The target is an SCP2 domain-containing protein from Candidatus Lokiarchaeota.

Target sequence: MAGQNPINLILEELDKNGKKFEYILDKILKAGVSIMNNTEELKEELIGFDDIYQTCIIDVNLSYWLEVSHGKLHYEKGVNPQALFKMVFSRDLFIKILKDEIGGADAFMKGKIKVEGSLSQGLRYIKLFRTFFKYLIKKNGLNYLTSI

Starting binder sequence: MSDDDDYVVIIVVEGASDPDSDSDNYRITPEEPETRVVKDEDGNDVELVKLPIKIEDDNGNEYNFRVIYNKPIGKPPGSEKIAELLLEFLRALR

Backbone model:
């Protein structure tokens, strides 16, 4: 743990190993949900966030959604037709955003991110996305991911 | 926008000469919409609106967007509300 940022190691593995992308992302999402559901101060941050947040990574045909319900998160693969907002990435862009190599606004202005649905729900999607990965990085869930 | 339906599909058309803008200030101008009556998923008549929106930053870059949305006939939301929401969304992405 000391001397290295394990999330960078996992993100590099996501970047270079297309066969493992779905597996590693599934582990990241499960770890993040577990961390957030066990972090009591987050329940107040998530007031008003009850909704279903759809993500599609179109070039590798991978979709997942996050649901917030009464301060609890649930993750599932696939498309949820009840989601009012969907953000669409390519695999490469998704990884670059997570590695902080491109800004979200810059990617959007260049037409690299597609969005569909309610823009007001989109504001909450962006905050949830950032909060999710912030807490994944700062909490001890990175030990779990480095065992991959 | 109505509480039940602020569904927006965004198509981005690039127009900037400097993609590395570091501006925090945007000027947003909705342009003349094109409106057509279509059927929704339930077979009801709705207005399909195609709204060009121009965004300018402090560095002189111009970005041209097309926003496509539907709404109840003769009801909100109008172009100014959609432009407002797009600006909020863009600021959130920063």

All structures and effects on binding described here are computed predictions, not laboratory measurements.

## Trial 1

Problem: What happens when the binder takes p.Tyr7Gln in a loop, with p.Leu86Ile and p.Leu90Phe in its helix?

Solution: It becomes a far poorer predicted binder than the start, which remains the reference. Both original leucines rest on target Phe108, and Leu90 also meets target Met109. Different branching or a bulky ring may spoil that fit, but the variant cannot be placed reliably.

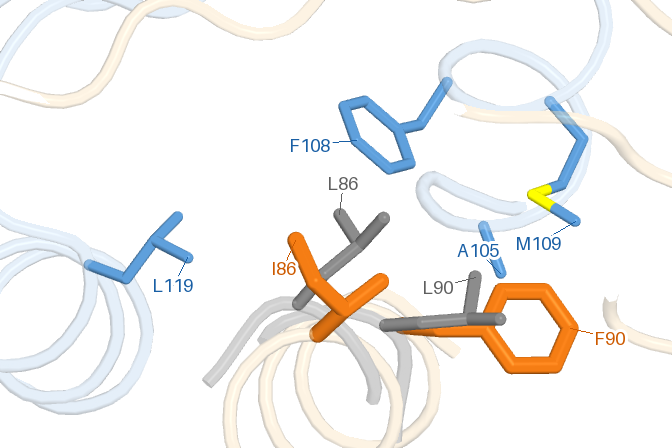
Binder p.Leu90Phe and p.Leu86Ile near target Phe108 and Met109, with old side chains gray, new ones orange and target residues blue. Here and below, any dashes link polar atoms that lie close in one sampled model; the text counts only contacts that most of the models share.

## Trial 2

Problem: How do p.Val9Ala in a loop, p.Phe65Tyr in a strand and p.Leu86Val in the helix fare?

Solution: They give a poorer predicted binder and are dropped. In the reference, binder Phe65 and Leu86 both contact target Phe108. Adding a hydroxyl and shortening a side chain could weaken this nonpolar cluster, although the new contacts are uncertain.

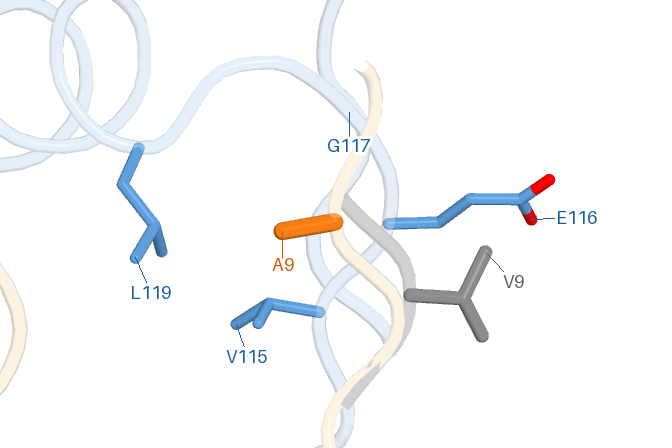
Binder p.Val9Ala beside target Val115, Glu116, Gly117 and Leu119.

## Trial 3

Problem: What comes of combining p.Tyr7Phe, p.Tyr26His and p.Leu93Phe?

Solution: The variant is a much poorer predicted binder, so the reference stands. The binder's strand residue Tyr26 normally touches target Met109, while its helical Leu93 sits among target Gly104, Ala105, Phe108 and Ile126. Histidine may be too polar, or phenylalanine too wide, but no dependable pose separates these explanations.

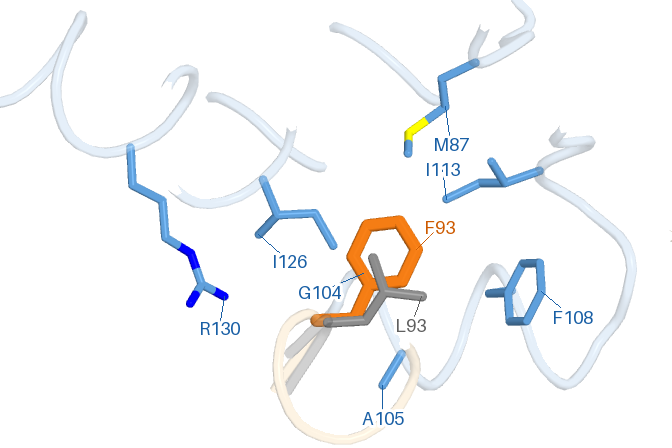
Binder p.Leu93Phe among target Gly104, Ala105, Phe108 and Ile126.

## Trial 4

Problem: How does the binder respond to p.Tyr7Arg, p.Phe65Tyr and p.Glu88Met?

Solution: It is a far poorer predicted binder, and the mutations are discarded. Originally, binder Tyr7 grazes target Gly117 and Ser118, and binder Glu88 leans on target Leu123. The new arrangement is unresolved. Tyrosine at 65 recurs from trial 2, making it a suspect without proving it responsible.

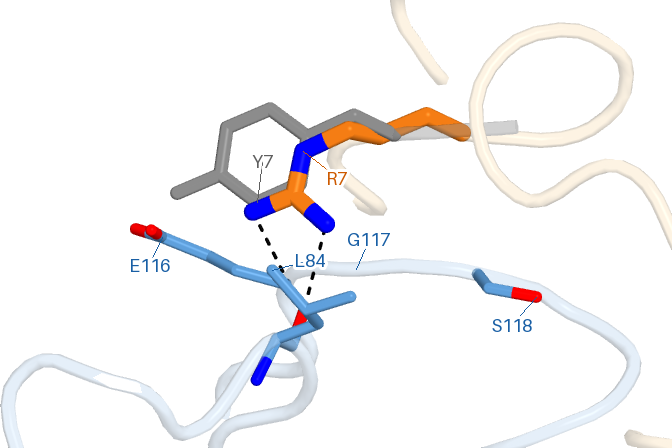
Binder p.Tyr7Arg near target Glu116, Gly117 and Ser118.

## Trial 5

Problem: What do p.Val12Thr in the first strand and p.Leu93Met in the helix do?

Solution: The result is a comparable predicted binder, leaving the reference unchanged. Binder position 12 has no lasting target contact in either form. Flexible, nonpolar Met93 reproduces leucine's packing and keeps the backbone hydrogen bonds to target Ala105 and Arg130.

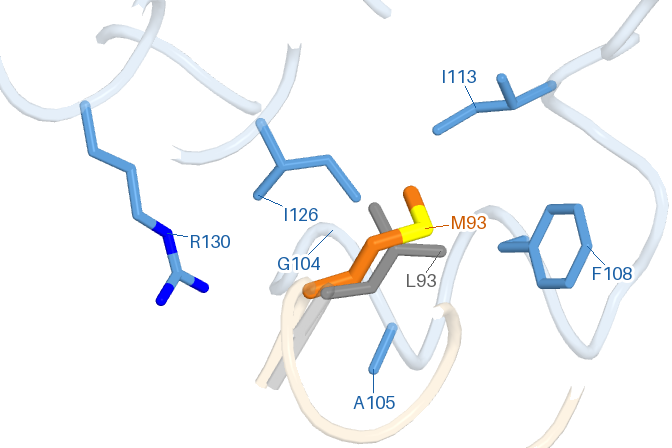
Binder p.Leu93Met with target Ala105, Phe108, Ile126 and Arg130.

## Trial 6

Problem: Where do p.Val8His, p.Glu88Phe and p.Leu93Lys leave the design?

Solution: A far poorer predicted binder results and is set aside. Binder Val8 only skims the target, whereas Leu93 lies against nonpolar target Phe108 and Ile126. Burying lysine's charge there would probably be costly, though the variant's placement is too uncertain to confirm this.

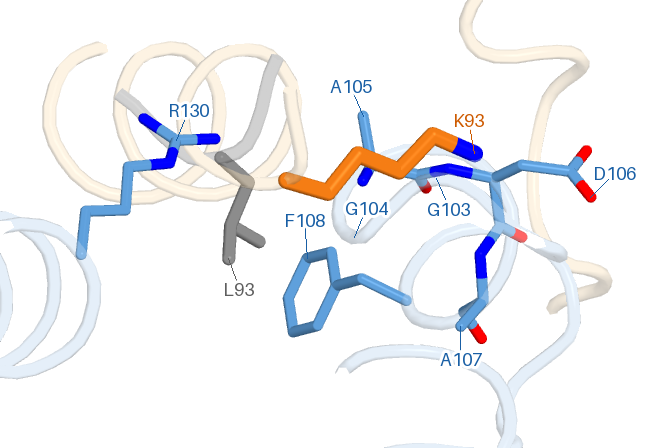
Binder p.Leu93Lys, overlaid on the reference pose, near target Gly104, Ala105 and Phe108.

## Trial 7

Problem: What is the effect of p.Tyr63Ile in a strand, plus helical p.Leu86Met and p.Leu90Trp?

Solution: This is a poorer predicted binder, and the start remains the reference. The original side chains together cover target Phe108 and Met109. Losing tyrosine's ring might leave a gap, and tryptophan might crowd the patch, but there is no trustworthy complex to check.

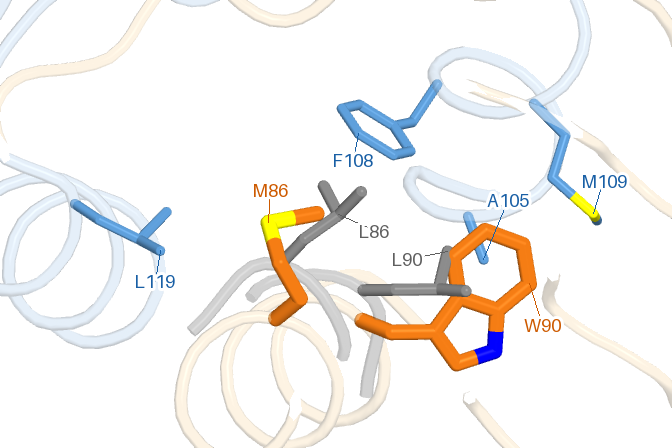
Binder p.Leu90Trp and p.Leu86Met near target Phe108 and Met109.

## Trial 8

Problem: How do the strand mutations p.Ile10Val and p.Val12Ala perform alongside p.Leu86Arg?

Solution: They make a much poorer predicted binder and are not kept. Binder Ile10 and Val12 have little or no target contact to lose, while Leu86 meets target Phe108. A charge in that nonpolar cluster is a plausible cause, though no clear pose emerges.

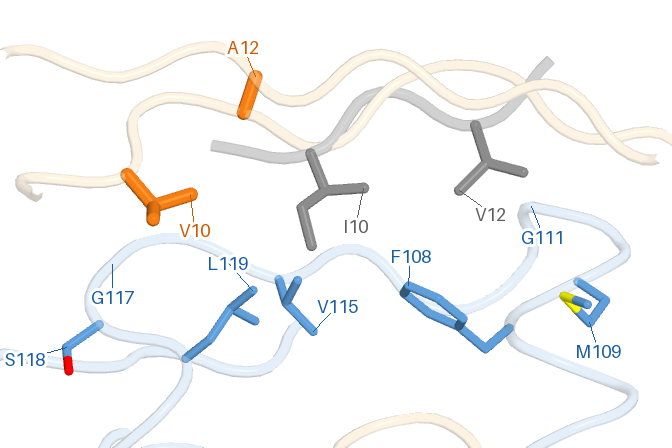
Binder p.Ile10Val and p.Val12Ala, overlaid on the reference pose, near target Phe108, Met109 and Val115.

## Trial 9

Problem: What follows from p.Leu85Met and p.Leu93Met, both in the helix?

Solution: The pair gives a better predicted binder, which becomes the reference. Binder Met85 keeps leucine's contact with target Leu119 and also reaches Ser120, while binder Met93 preserves the existing contacts. Elsewhere, binder Asp6 gains a hydrogen bond to the target's Leu119 backbone, and binder Phe89 loses touch with target Met87 and Leu119. Trial 5 hints that Met85 matters more than Met93, but it is not tested alone.

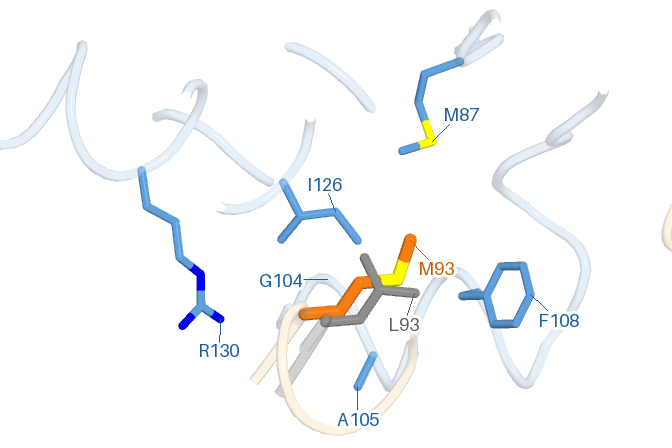
Binder p.Leu93Met surrounded by target Gly104, Ala105, Phe108 and Ile126.

## Trial 10

Problem: How does this reference take p.Val8Thr, p.Glu88Asp and, at its very end, p.Arg94Met?

Solution: It becomes a better predicted binder, and all three mutations carry forward. Their own contacts do not explain why: binder Thr8 still meets target Gly117, binder Asp88 target Leu123, and the binder's terminal backbone target Arg130. A new backbone hydrogen bond between binder Ile11 and target Val115 may help, as may removing a positive charge near Arg130.

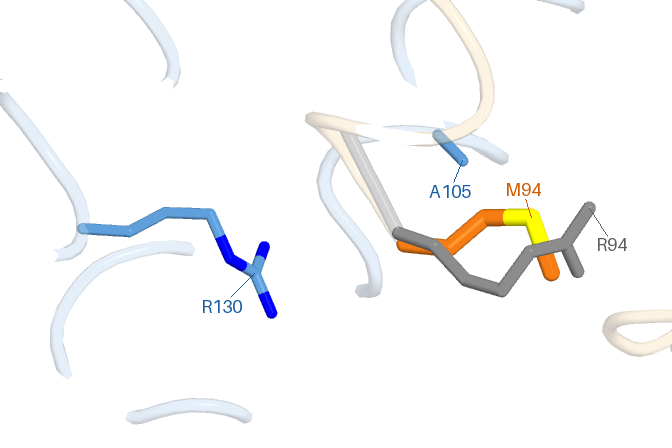
Binder p.Arg94Met beside target Ala105 and Arg130.

## Trial 11

Problem: What happens with p.Val9Asp, p.Phe65Leu and p.Met93Leu?

Solution: The design is a far poorer predicted binder, so the reference holds. Binder Val9 pairs its backbone with target Gly117 and touches Leu119; charged Asp9 does neither. Binder Leu65 keeps target Met109 but no longer reaches Phe108. The binder shifts, and its Asp6 loses hydrogen bonds to target Ser118 and Ser120. Because binder Leu93 retains its packing, the other mutations seem likelier causes.

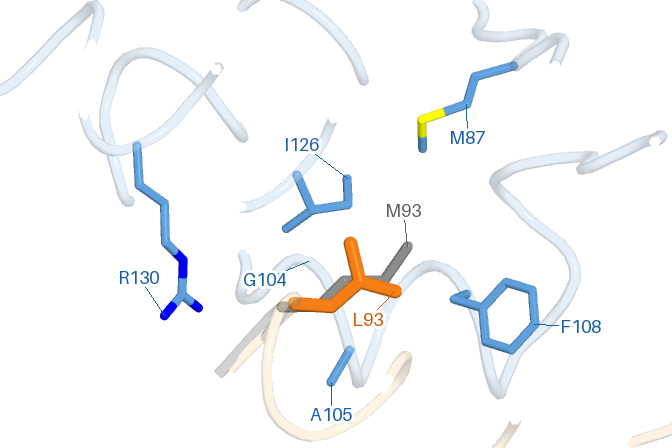
Binder p.Met93Leu among target Ala105, Phe108, Ile126 and Arg130.

## Trial 12

Problem: What do p.Asp6Gln and p.Met94Thr, at opposite ends of the chain, bring?

Solution: They yield a much poorer predicted binder and are dropped. Binder Asp6 hydrogen-bonds to target Ser118 and Ser120 and to the backbone of Leu119 and Ser120. Longer, neutral Gln6 holds none of these, and the backbone link from binder Ile11 to target Val115 also disappears. Binder Thr94 keeps its bond to target Arg130, pointing to the lost aspartate as the probable cause.

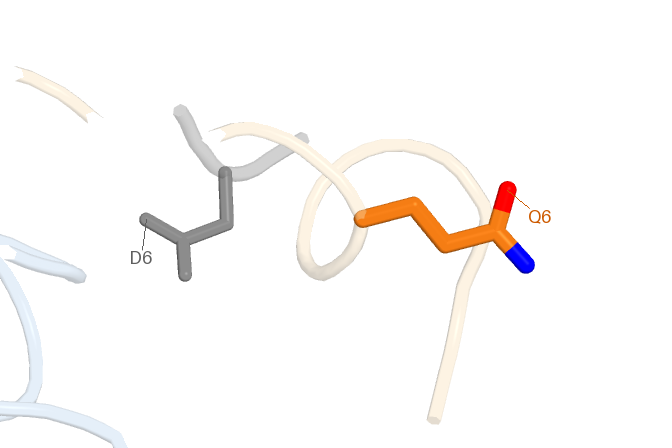
Binder p.Asp6Gln, with the old binder overlaid on the new pose and no target residue near enough to draw.

## Trial 13

Problem: How do p.Pro19Glu in a loop and p.Leu90Ile in the helix compare with the reference?

Solution: Together they make a better predicted binder, the new reference. Binder Leu90 contacts target Ala105 and Met109, whereas Ile90 contacts target Phe108 and Met109. Binder Pro19 has no stable contact and Glu19 only brushes target Lys110, but binder Asp20 now forms a salt bridge with that lysine. Binder Val13 and Ala16 also settle onto target Met109 and Lys110, respectively. Removing proline may let the loop adjust, though either mutation could be responsible.

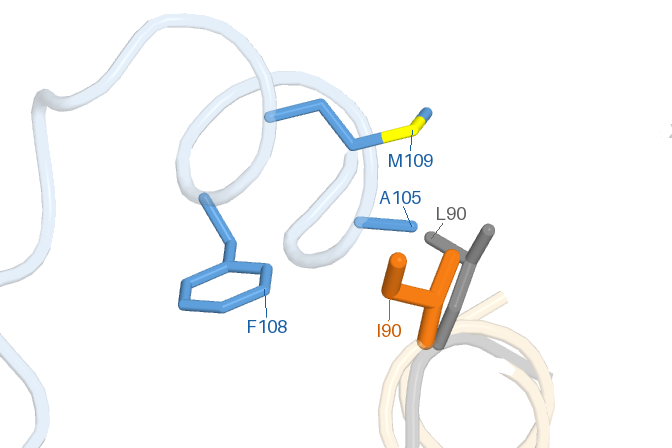
Binder p.Leu90Ile next to target Ala105, Phe108 and Met109.

## Trial 14

Problem: What results from the loop mutations p.Tyr7Thr, p.Val9Ala and p.Asp20Lys?

Solution: The variant is a poorer predicted binder and is not kept. Binder Thr7 loses tyrosine's backbone hydrogen bond to target Leu119. Small Ala9 keeps the binder's backbone link to target Gly117 but no longer reaches Leu119. Charge reversal at binder position 20 removes the salt bridge to target Lys110, and binder Asp6 loses its bonds to the target backbone. Any of these losses could contribute.

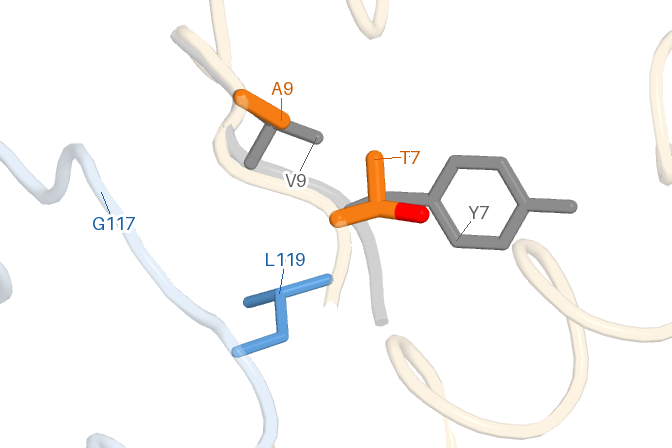
Binder p.Val9Ala and p.Tyr7Thr beside target Gly117 and Leu119.

## Trial 15

Problem: How do p.Ala16Ser and p.Tyr63Val in the strands fare with helical p.Asp88Phe?

Solution: A poorer predicted binder emerges, and the reference stays. The mutated positions keep their respective target partners, Lys110, Met109 and Leu123, so these contacts offer no explanation. The cost may be indirect: although binder Phe89 regains target Leu119, binder Asp6 loses its bonds to the backbone of target Leu119 and Ser120.

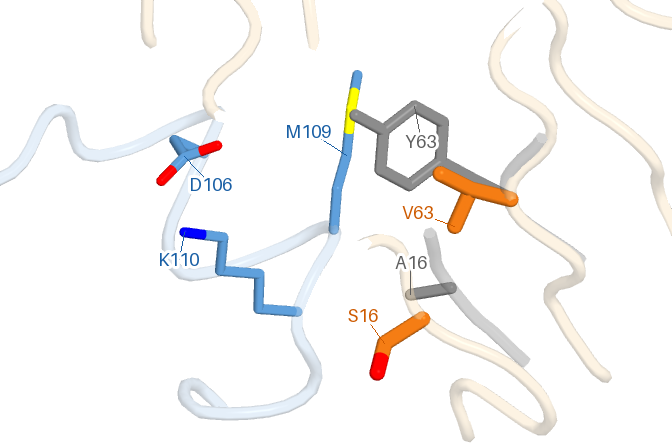
Binder p.Ala16Ser and p.Tyr63Val near target Asp106, Met109 and Lys110.

## What the target wants

The best design overall comes from trial 13 and is a far better predicted binder than the start. It carries p.Val8Thr, p.Pro19Glu, p.Leu85Met, p.Glu88Asp, p.Leu90Ile, p.Leu93Met and p.Arg94Met.

Final binder sequence: MSDDDDYTVIIVVEGASDEDSDSDNYRITPEEPETRVVKDEDGNDVELVKLPIKIEDDNGNEYNFRVIYNKPIGKPPGSEKIAEMLLDFIRAMM

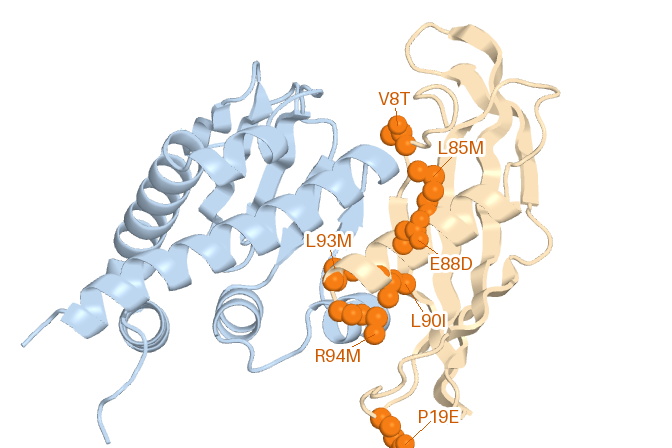
The final complex, with the target pale blue, the binder pale orange and side chains that differ from the start as orange spheres.

Since mutations come in groups, preferences at single positions are inferences. The predictions favor hydrophobic cover over target Phe108 and Met109, supplied by the binder's aromatic Tyr26, Tyr63 and Phe65 and aliphatic Leu86 and Ile90. Along the binder helix, Phe89 packs broadly, methionine suits position 85, and either leucine or methionine fits 93.

Around that core, they favor binder Asp6 bonded to target Ser118 and Ser120, nonpolar binder Val9 against target Leu119, and acidic binder Asp20 near target Lys110. The binder backbone pairs with the target at positions 7, 9 and 11, and bonds to target Arg130 at 92 and 94.

The predictions argue against replacing binder Asp6, placing charges at 9, 86 or 93, introducing large rings at 90 or 93, shrinking 9, 63 or 65, and adding a hydroxyl to Phe65.